# Design review: a helical minibinder against human VPS29

The starting design is an 84-residue minibinder with two main helices, lying across surface loops of human vacuolar protein sorting-associated protein 29 (VPS29), a retromer subunit. All structures and binding effects here are computed, not measured, and may be mistaken.

Target sequence: MLVLVLGDLHIPHRCNSLPAKFKKLLVPGKIQHILCTGNLCTKESYDYLKTLAGDVHIVRGDFDENLNYPEQKVVTVGQFKIGLIHGHQVIPWGDMASLALLQRQFDVDILISGHTHKFEAFEHENKFYINPGSATGAYNALETNIIPSFVLMDIQASTVVTYVYQLIGDDVKVERIEYKKP

Starting design: NEFANLSPEERARAIKNERRLRAIMRELARLEPKLHKLEKQKYRGRQEGWSKRRMNRIYRKLKKLEAKLEKVRKRMRRQRRRMQ

Modelled complex:
């Protein structure tokens, strides 16, 4: 199962669109699920995601126009329970102790969060943590030089292979990280 | 595991570093909605063709806010060096 993980687009106020090279990679009909960390921030971007997959899960970022998005969500994909939260609720931003507490509270195998605009994917105490970064490379109050990124997860049986796509200069760089459920 | 055992002095320093980091992050969280509001006004003004005078007021406010943000970013860089 192929799952797109992205967020922190900040369209239209900080960025106009996804990088062209990212749009070229995101072809309709290949992705079964989209998990979006929020900060789209308008319906136009939501409608774009709906063109890529029929099953779109989004949580409310602090700057989303749609206040009806849930603050947090738990989604089951194959054998994995996946928690989704924007992350502006976590102070300090990206704090590992806070994220670990959320993982326990949600009772999930994978916790997806955003807000920092910095890609992360790592295993911690036998659970997996993903931050897709900012798909547009939008700045935030702390960081102004942001590398655009998004994540594709290939979920099969008890294994997820995470592919992170980063736009570094004019080139798309891809990294691969494997997580096996205990 | 050396992580588990901090001296009283190391523990006190860690607590002080934690407090300073949280203060910096709270200030960023306070300023970010103000930045977002101005970015929305800038976008709307360009779309609706607001006057040069009106747009210049927004640009001046953004410039002042960026100066505040840069001071906070400098505090964060100093704090990160302190914690290394």
């Amino acid at each position: 199962m192929l799952v797109l993980v992205l967020g922190d687009l900040h369209i239209p106020h900080r960025c106009n669109s996804l990088p062209a090279k990212f749009k070229k990679l995101l072809v309709p009909g290949k992705i079964q699920h989209i998990l979006c960390t929020g900060n789209l921030c308008t319906k136009e971007s939501y409608d774009y995601l709906k063109t890529l997959a029929g099953d779109v899960h989004i949580v409310r970022g602090d700057f989303d126009e749609n206040l009806n998005y849930p603050e947090q969500k738990v989604v089951t994909v194959g054998q994995f329970k996946i928690g989704l939260i924007h992350g502006h609720q976590v102070i300090p931003w990206g704090d590992m102790a806070s994220l670990a507490l959320l993982q326990r509270q949600f009772d999930v195998d994978i916790l997806i969060s955003g807000h920092t605009h910095k890609f992360e994917a790592f295993e911690h105490e036998n659970k997996f943590y993903i931050n897709p970064g900012s798909a547009t490379g939008a700045y935030n109050a702390l960081e102004t030089n942001i590398i655009p990124s998004f994540v594709l997860m290939d979920i099969q049986a008890s294994t997820v292979v995470t592919y992170v796509y980063q736009l570094i200069g004019d080139d798309v760089k891809v990294e691969r990280i494997e997580y096996k459920k205990p | 595991n050396e992580f588990a055992n901090l001296s009283p002095e190391e523990r006190a320093r860690a607590i002080k570093n934690e407090r300073r980091l949280r203060a910096i992050m709270r200030e960023l969280a306070r300023l970010e909605p103000k930045l977002h509001k101005l970015e929305k006004q800038k976008y709307r003004g360009r779309q609706e063709g607001w006057s040069k005078r009106r747009m210049n007021r927004i640009y001046r406010k953004l410039k002042k806010l960026e100066a505040k943000l840069e001071k906070v970013r400098k505090r964060m860089r100093r704090q990160r060096r302190r914690m290394q």

The binder's first helix supplies most of the interface. Its Leu21, Arg22, Met25 and Leu28 cover a hydrophobic patch formed by target Ile91, Pro92 and Trp93. Binder Glu32 pairs with target Arg14, while binder His36, Glu39, Lys40 and Tyr43 line the surface around target His13, Phe63 and Tyr139. The second helix meets the target loop from Ala141 to Glu143.

Each mutant is compared with the working design, the best so far, and only helpful pairs of mutations carry forward.

## Methionine 25 to glutamate, glutamate 32 to aspartate

Binder Met25 rests against target Pro92 and Trp93, and binder Glu32 meets target Arg14, Phe63 and Ala141. The mutant is predicted to be harmless, with no gain. Glu25 only grazes the target, but the shorter Asp32 keeps the salt bridge. New contacts from binder Arg26 and Ala29 may offset the lost packing.

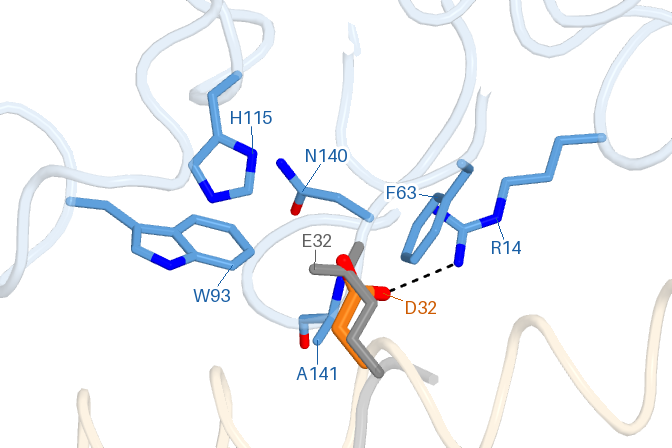
Glutamate 32 to aspartate near target Arg14, Phe63 and Ala141, with the old side chain gray, the new one orange and target residues blue. The close-ups each come from a single predicted structure, whose polar contacts are dashed; a bond that most other predictions lack is treated as absent in the text.

## Asparagine 5 to glutamate, arginine 53 to lysine

Neither binder Asn5, in a loop, nor Arg53, in the second helix, has a steady target contact. Changing them is predicted to be harmless. Their replacements also stay clear of the target, which probably explains the lack of effect.

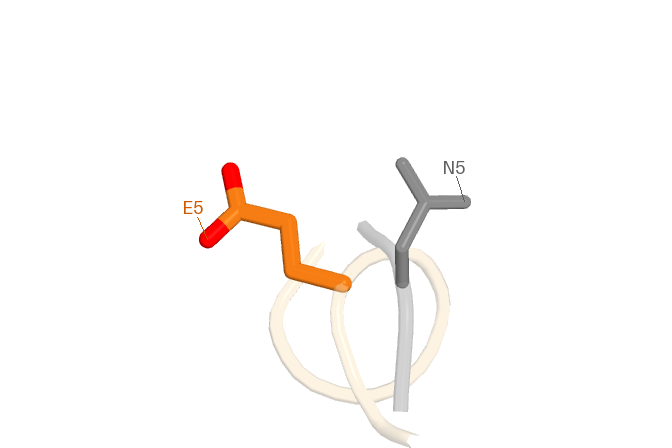
Asparagine 5 to glutamate, with the old binder laid onto the new pose and no target residue close enough to draw.

## Histidine 36 to leucine, glutamate 39 to tyrosine

Binder His36 lies against target His13 and Phe63, while binder Glu39 hydrogen-bonds to target Tyr139. This pair is predicted to be very harmful. The mutant cannot be placed reliably on the target, so contacts cannot explain the loss or assign it to either mutation.

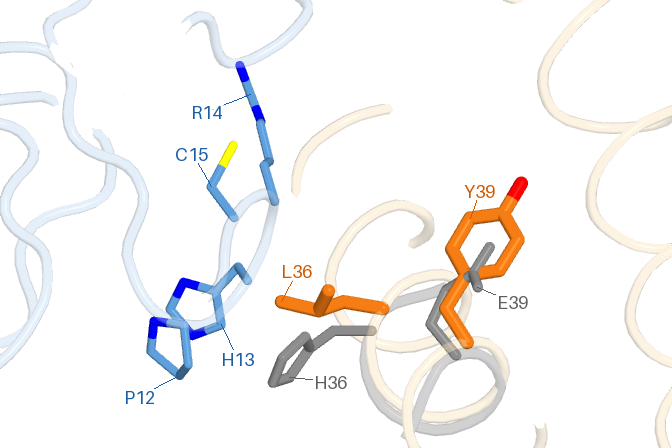
Histidine 36 to leucine and glutamate 39 to tyrosine near target Pro12, His13 and Arg14, with the old binder laid onto the new pose.

## Glutamate 39 to isoleucine, methionine 76 to isoleucine

Binder Glu39 bonds to target Tyr139, and Met76, on the second helix, touches target Leu142. The two isoleucines are predicted to be harmless. Ile39 gives up the hydrogen bond but lies against target His13 and Tyr139, while Ile76 keeps the methionine's partner. Added packing may make up for the missing bond.

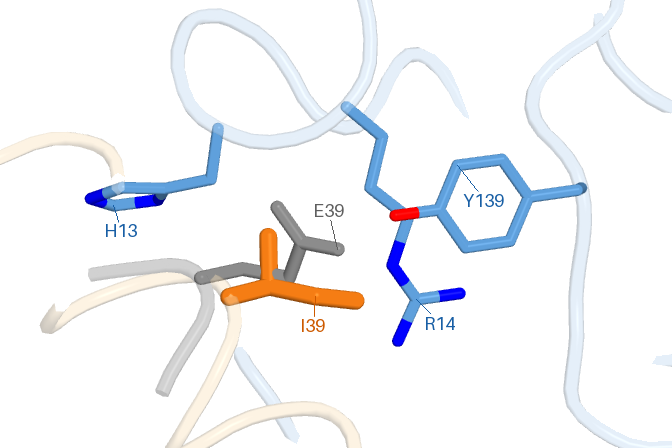
Glutamate 39 to isoleucine beside target His13, Arg14 and Tyr139.

## Glutamate 18 to leucine, methionine 25 to glutamine

On the binder's first helix, Glu18 has no steady partner and Met25 covers target Pro92 and Trp93. The mutations are predicted to be helpful, and this mutant becomes the working design. Leu18 reaches target Pro92, while Gln25 preserves the methionine's contacts and hydrogen-bonds to the backbone of target Trp93. Leucine suits the nonpolar proline ring, and glutamine offers methionine's reach with a polar tip, so either could contribute.

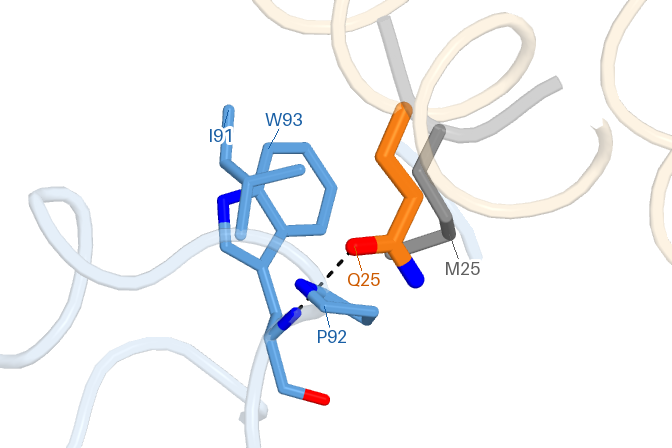
Methionine 25 to glutamine beside target Ile91, Pro92 and Trp93.

## Arginine 22 to isoleucine, arginine 80 to lysine

Binder Arg22 leans on target Ile91 and Pro92, and binder Arg80 forms a salt bridge with target Glu143. The exchange is predicted to be harmless and is not kept. Ile22 holds both contacts, whereas Lys80 loses the bridge. A gain and a loss may cancel, or both may matter little.

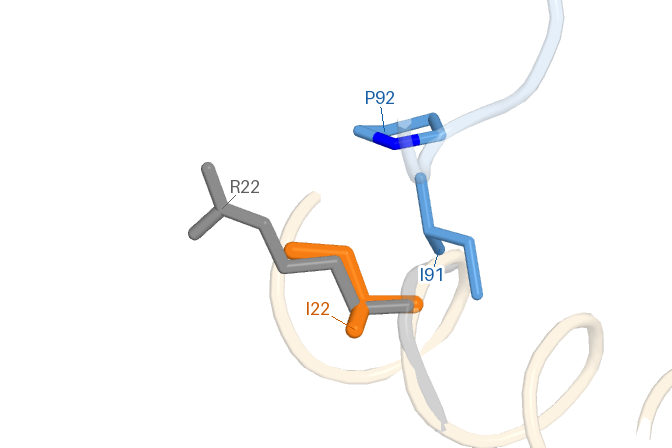
Arginine 22 to isoleucine beside target Ile91 and Pro92.

## Glutamate 2 to arginine, arginine 22 to isoleucine

Glu2, in the binder's opening loop, only brushes target Ala97, while binder Arg22 again starts against target Ile91 and Pro92. This combination is predicted to be helpful, and both mutations join the working design. Arg2 forms a salt bridge with target Asp95 and touches target Ala97, and Ile22 keeps its hydrophobic neighbors. Since Ile22 brings no gain alongside Lys80, the new charge pair is a plausible cause, though it is not tested alone.

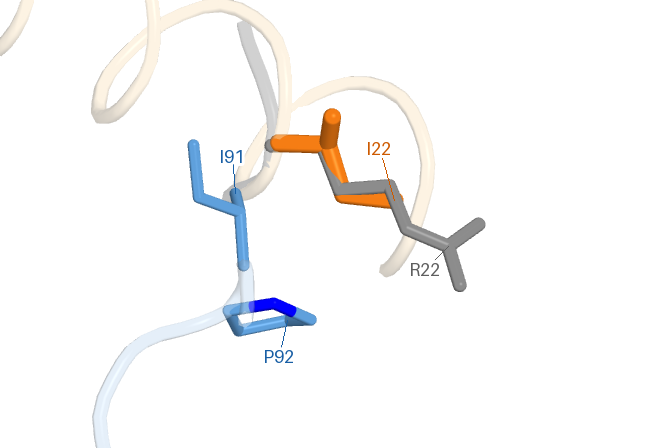
Arginine 22 to isoleucine, with target Ile91 and Pro92.

## Leucine 28 to glutamine, methionine 76 to histidine

Binder Leu28 touches target Trp93 and Ala141, and binder Met76 meets target Leu142. The more polar pair is predicted to be harmless. Both replacements retain those contacts. Gln28 gains a hydrogen bond to the backbone of target Ala141 as binder Glu32 loses its own, possibly an even trade.

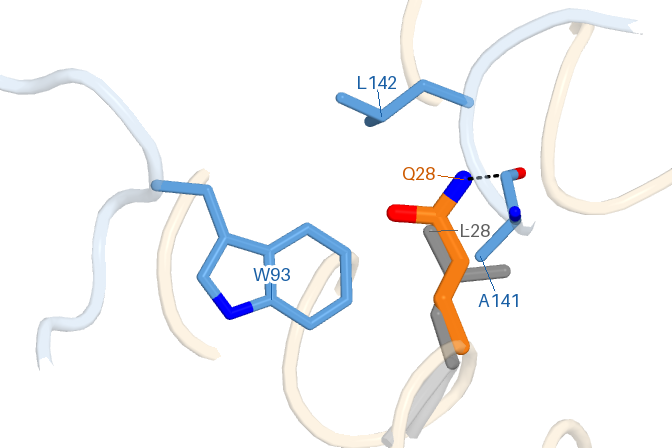
Leucine 28 to glutamine among target Trp93, Ala141 and Leu142.

## Glutamate 39 to histidine, arginine 73 to asparagine

In the working design, Glu39 now pairs with target Arg14 as well as bonding to target Tyr139. Binder Arg73 hydrogen-bonds to the target backbone at Asn140 and Ala141. Replacing both is predicted to be harmful. His39 touches target His13 and Arg14 without either of glutamate's polar links, and Asn73 bonds only to target Ala141. Losses at either site could be responsible.

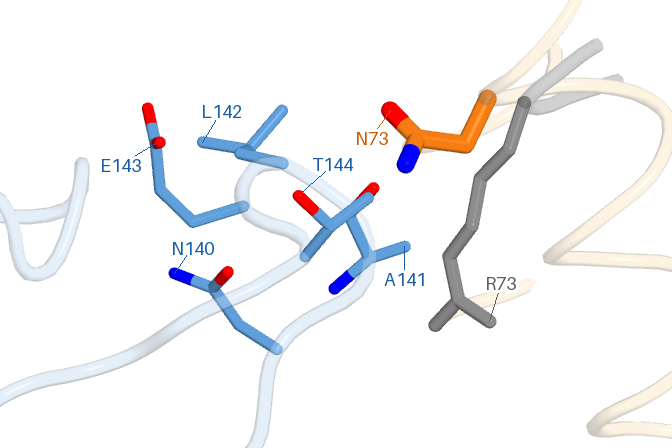
Arginine 73 to asparagine along the target loop from Asn140 to Thr144.

## Leucine 28 to glutamine, leucine 35 to isoleucine

Binder Leu28 sits against target Trp93 and Ala141, while binder Leu35 skims target Arg14 and Tyr139. These mutations are predicted to be harmless. Gln28 again bonds to the backbone of target Ala141, and Ile35 has no steady contact. The extra bond seems to buy little, perhaps because the amide must shed water to form it.

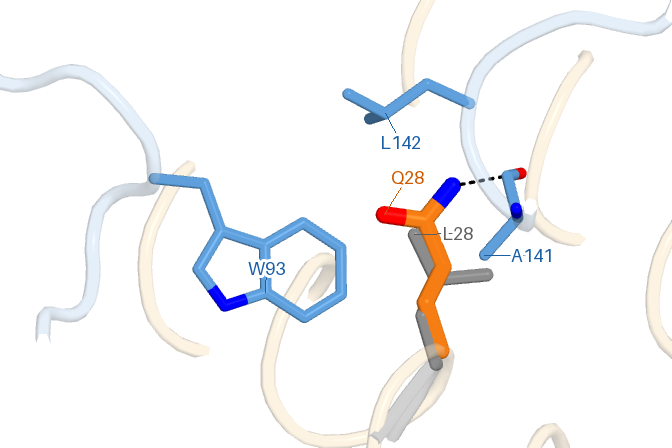
Leucine 28 to glutamine beside target Trp93, Ala141 and Leu142.

## Glutamate 32 to tyrosine, tyrosine 43 to phenylalanine

Binder Glu32 engages the charge of target Arg14 and the backbone of target Ala141. Binder Tyr43 covers target Pro12 and His13. The mutant is predicted to be harmful. Phe43 keeps both contacts, but Tyr32 offers target Arg14 a hydrogen bond in place of a salt bridge, and binder Glu39 loses its bridge too. Lost charge pairing is the likelier cause.

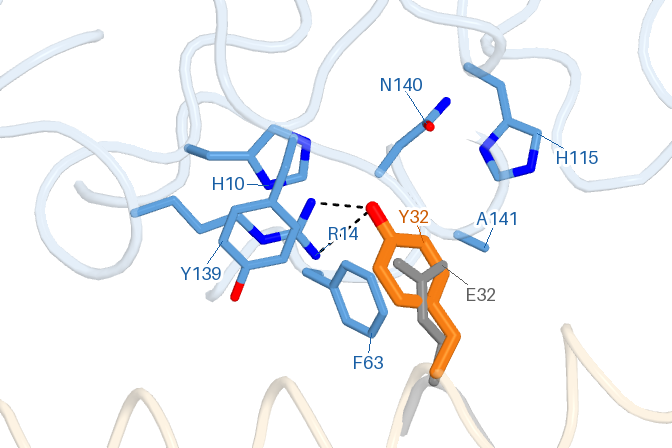
Glutamate 32 to tyrosine near target Arg14, Phe63, Asn140 and Ala141.

## Leucine 28 to tryptophan, glutamate 39 to tyrosine

Binder Leu28 contacts target Trp93 and Ala141, and binder Glu39 links target Arg14 and Tyr139. Introducing the two aromatics is predicted to be harmful. Trp28 keeps the same partners, and Tyr39 bonds to target Tyr139 but forfeits the salt bridge. Binder Glu32 also loses target Ala141, so crowding by the tryptophan may add to the cost.

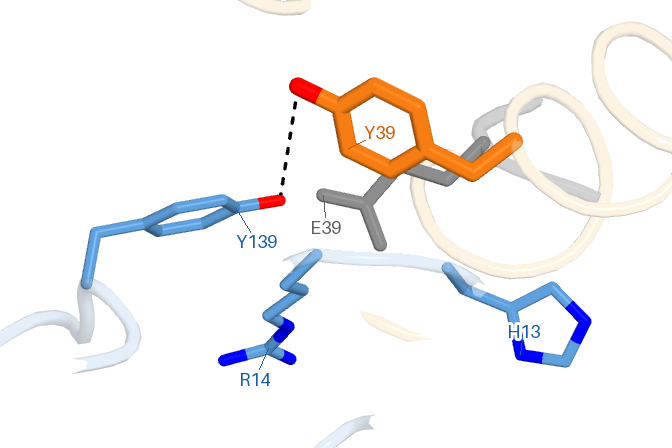
Glutamate 39 to tyrosine beside target His13, Arg14 and Tyr139.

## Alanine 29 to isoleucine, tyrosine 43 to glutamine

Binder Ala29 touches target Trp93, and binder Tyr43 spans target Pro12 and His13. Together the mutations are predicted to be harmful. Ile29 additionally reaches target Ile91, but Gln43 loses target His13, and binder Glu32 and Glu39 each lose a polar link. The added bulk or the missing ring may unsettle the helix.

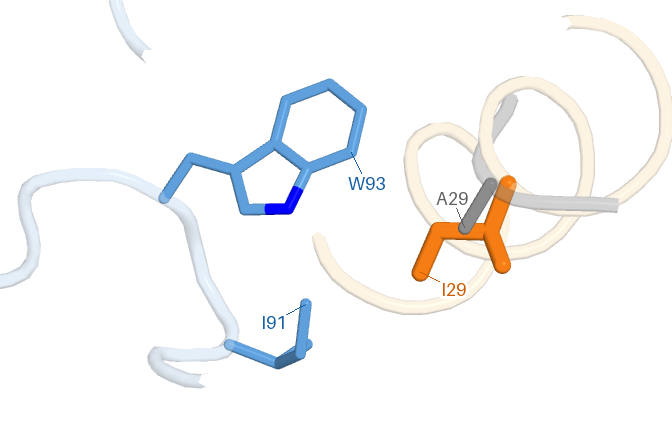
Alanine 29 to isoleucine beside target Ile91 and Trp93.

## Arginine 2 to tyrosine, glutamine 25 to asparagine

Binder Arg2 pairs with target Asp95, while binder Gln25 lies over target Pro92 and Trp93. This change is predicted to be harmful. Tyr2 trades the salt bridge for a hydrogen bond, and Asn25 keeps its backbone bond but no longer reaches target Pro92. Lost charge, shorter reach or both may account for it.

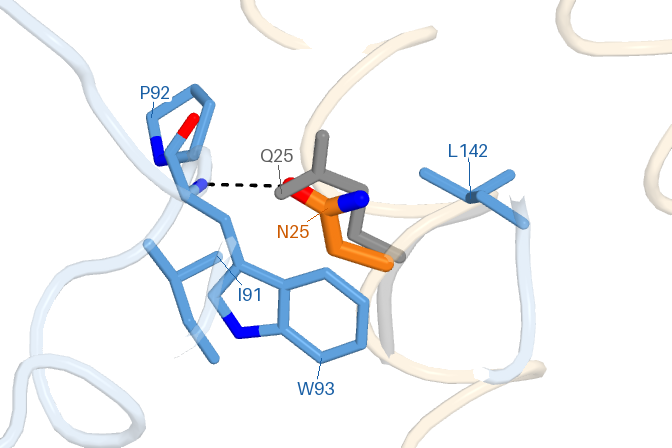
Glutamine 25 to asparagine near target Ile91, Pro92 and Trp93.

## Leucine 28 to tyrosine, lysine 40 to leucine

Binder Leu28 adjoins target Trp93 and Ala141, and binder Lys40 rests on target His13. The pair is predicted to be harmful. Leu40 keeps its contact, and Tyr28 adds target Leu142 and a bond to the backbone of target Ala141. Yet binder Glu32 loses that alanine, as it does alongside Trp28, suggesting that a large ring here displaces useful contacts.

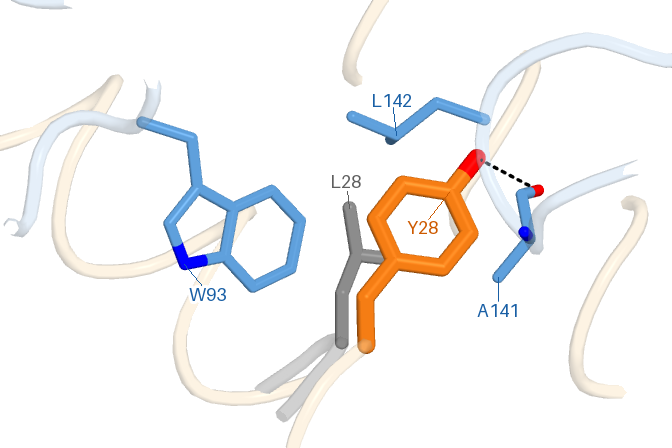
Leucine 28 to tyrosine among target Trp93, Ala141 and Leu142.

## Arginine 2 to phenylalanine, glutamate 32 to valine

Binder Arg2 and Glu32 form salt bridges with target Asp95 and Arg14, respectively. Making both hydrophobic is predicted to be harmful. Phe2 settles against target Met96, Ala97 and His124, while Val32 touches only target Phe63. The new packing, even with relief from the like charge of target Asp62, apparently cannot replace the bridges.

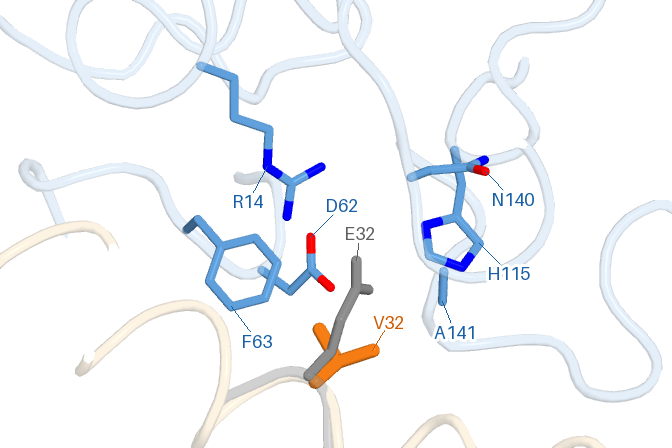
Glutamate 32 to valine near target Arg14, Asp62 and Phe63.

## Proline 33 to lysine, methionine 76 to histidine

Pro33, within the binder's first helix, scarcely reaches target Phe63, and binder Met76 touches target Leu142. The mutant is predicted to be helpful and becomes the working design. Lys33 lies against target Phe63, His76 retains the methionine's partner, and binder Glu32 and Leu35 gain packing with target Arg14 and Tyr139, respectively. Proline interrupts a helix's backbone hydrogen bonds, so removing it may seat the helix better. His76 brings no gain alongside Gln28, which supports this reading without proving it.

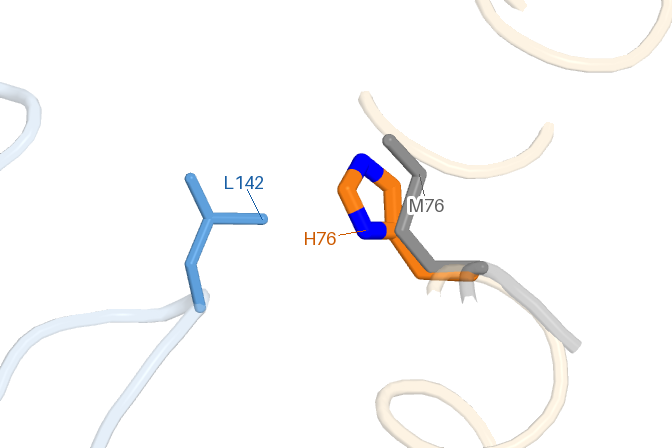
Methionine 76 to histidine beside target Leu142.

## Leucine 28 to isoleucine, arginine 73 to asparagine

Binder Leu28 now touches only target Trp93, while binder Arg73 holds the target loop from Asn140 to Leu142. The substitutions are predicted to be harmless and are not kept. Ile28 adds target Leu142, and Asn73 keeps the backbone bond to target Ala141 but loses the one to target Asn140. This tolerance hints that His39 is the costlier mutation in the earlier Asn73 mutant, although the backgrounds differ.

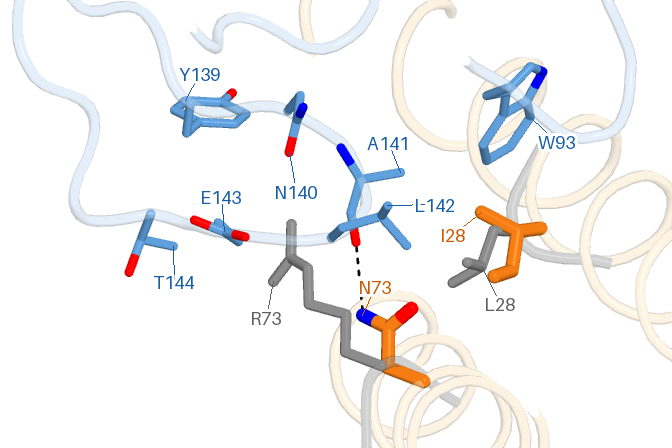
Arginine 73 to asparagine and leucine 28 to isoleucine near target Trp93, Asn140, Ala141 and Leu142.

## The final design and what the target wants

The best design overall: NRFANLSPEERARAIKNLRRLIAIQRELARLEKKLHKLEKQKYRGRQEGWSKRRMNRIYRKLKKLEAKLEKVRKRHRRQRRRMQ

It carries Arg2, Leu18, Ile22, Gln25, Lys33 and His76. It is predicted to be far better than the start, and its interface is modelled with confidence.

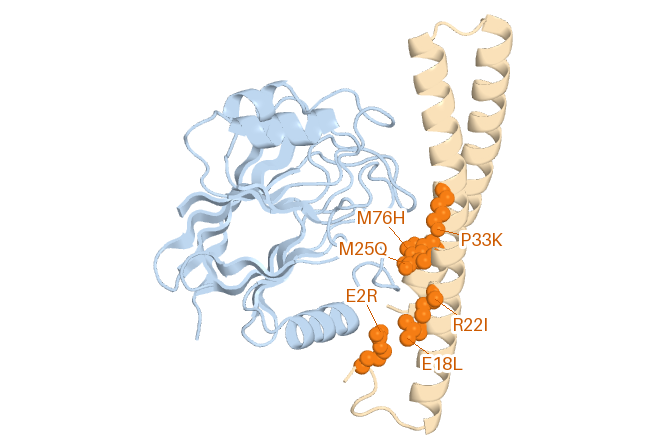
The whole final complex, with the target pale blue, the binder pale orange and side chains that differ from the start as orange spheres.

The predictions favor an uninterrupted first helix that covers target Ile91, Pro92 and Trp93 with aliphatic side chains at binder positions 18, 21 and 22, plus a glutamine at 25 that both packs and bonds to the backbone. They also favor complementary charges: arginine at binder position 2 for target Asp95, and an acid at 32 for target Arg14.

Farther along, the favored binder presents Lys33, His36, Lys40 and an aromatic residue at 43 to the surface formed by target Phe63, His13 and Pro12. Binder Glu39 bonds to target Tyr139, though isoleucine is tolerated there in the starting design. The second helix appears more forgiving, with a hydrogen-bond donor at 73 for the backbone of target Ala141, and methionine, isoleucine or histidine at 76 against target Leu142.

The predictions disfavor aromatic rings at binder positions 28 and 39, uncharged replacements for Arg2 and Glu32, and the mutants carrying Asn25, Ile29, Leu36 or Gln43. Because every mutation is tested with a partner, these preferences for single positions remain inferences.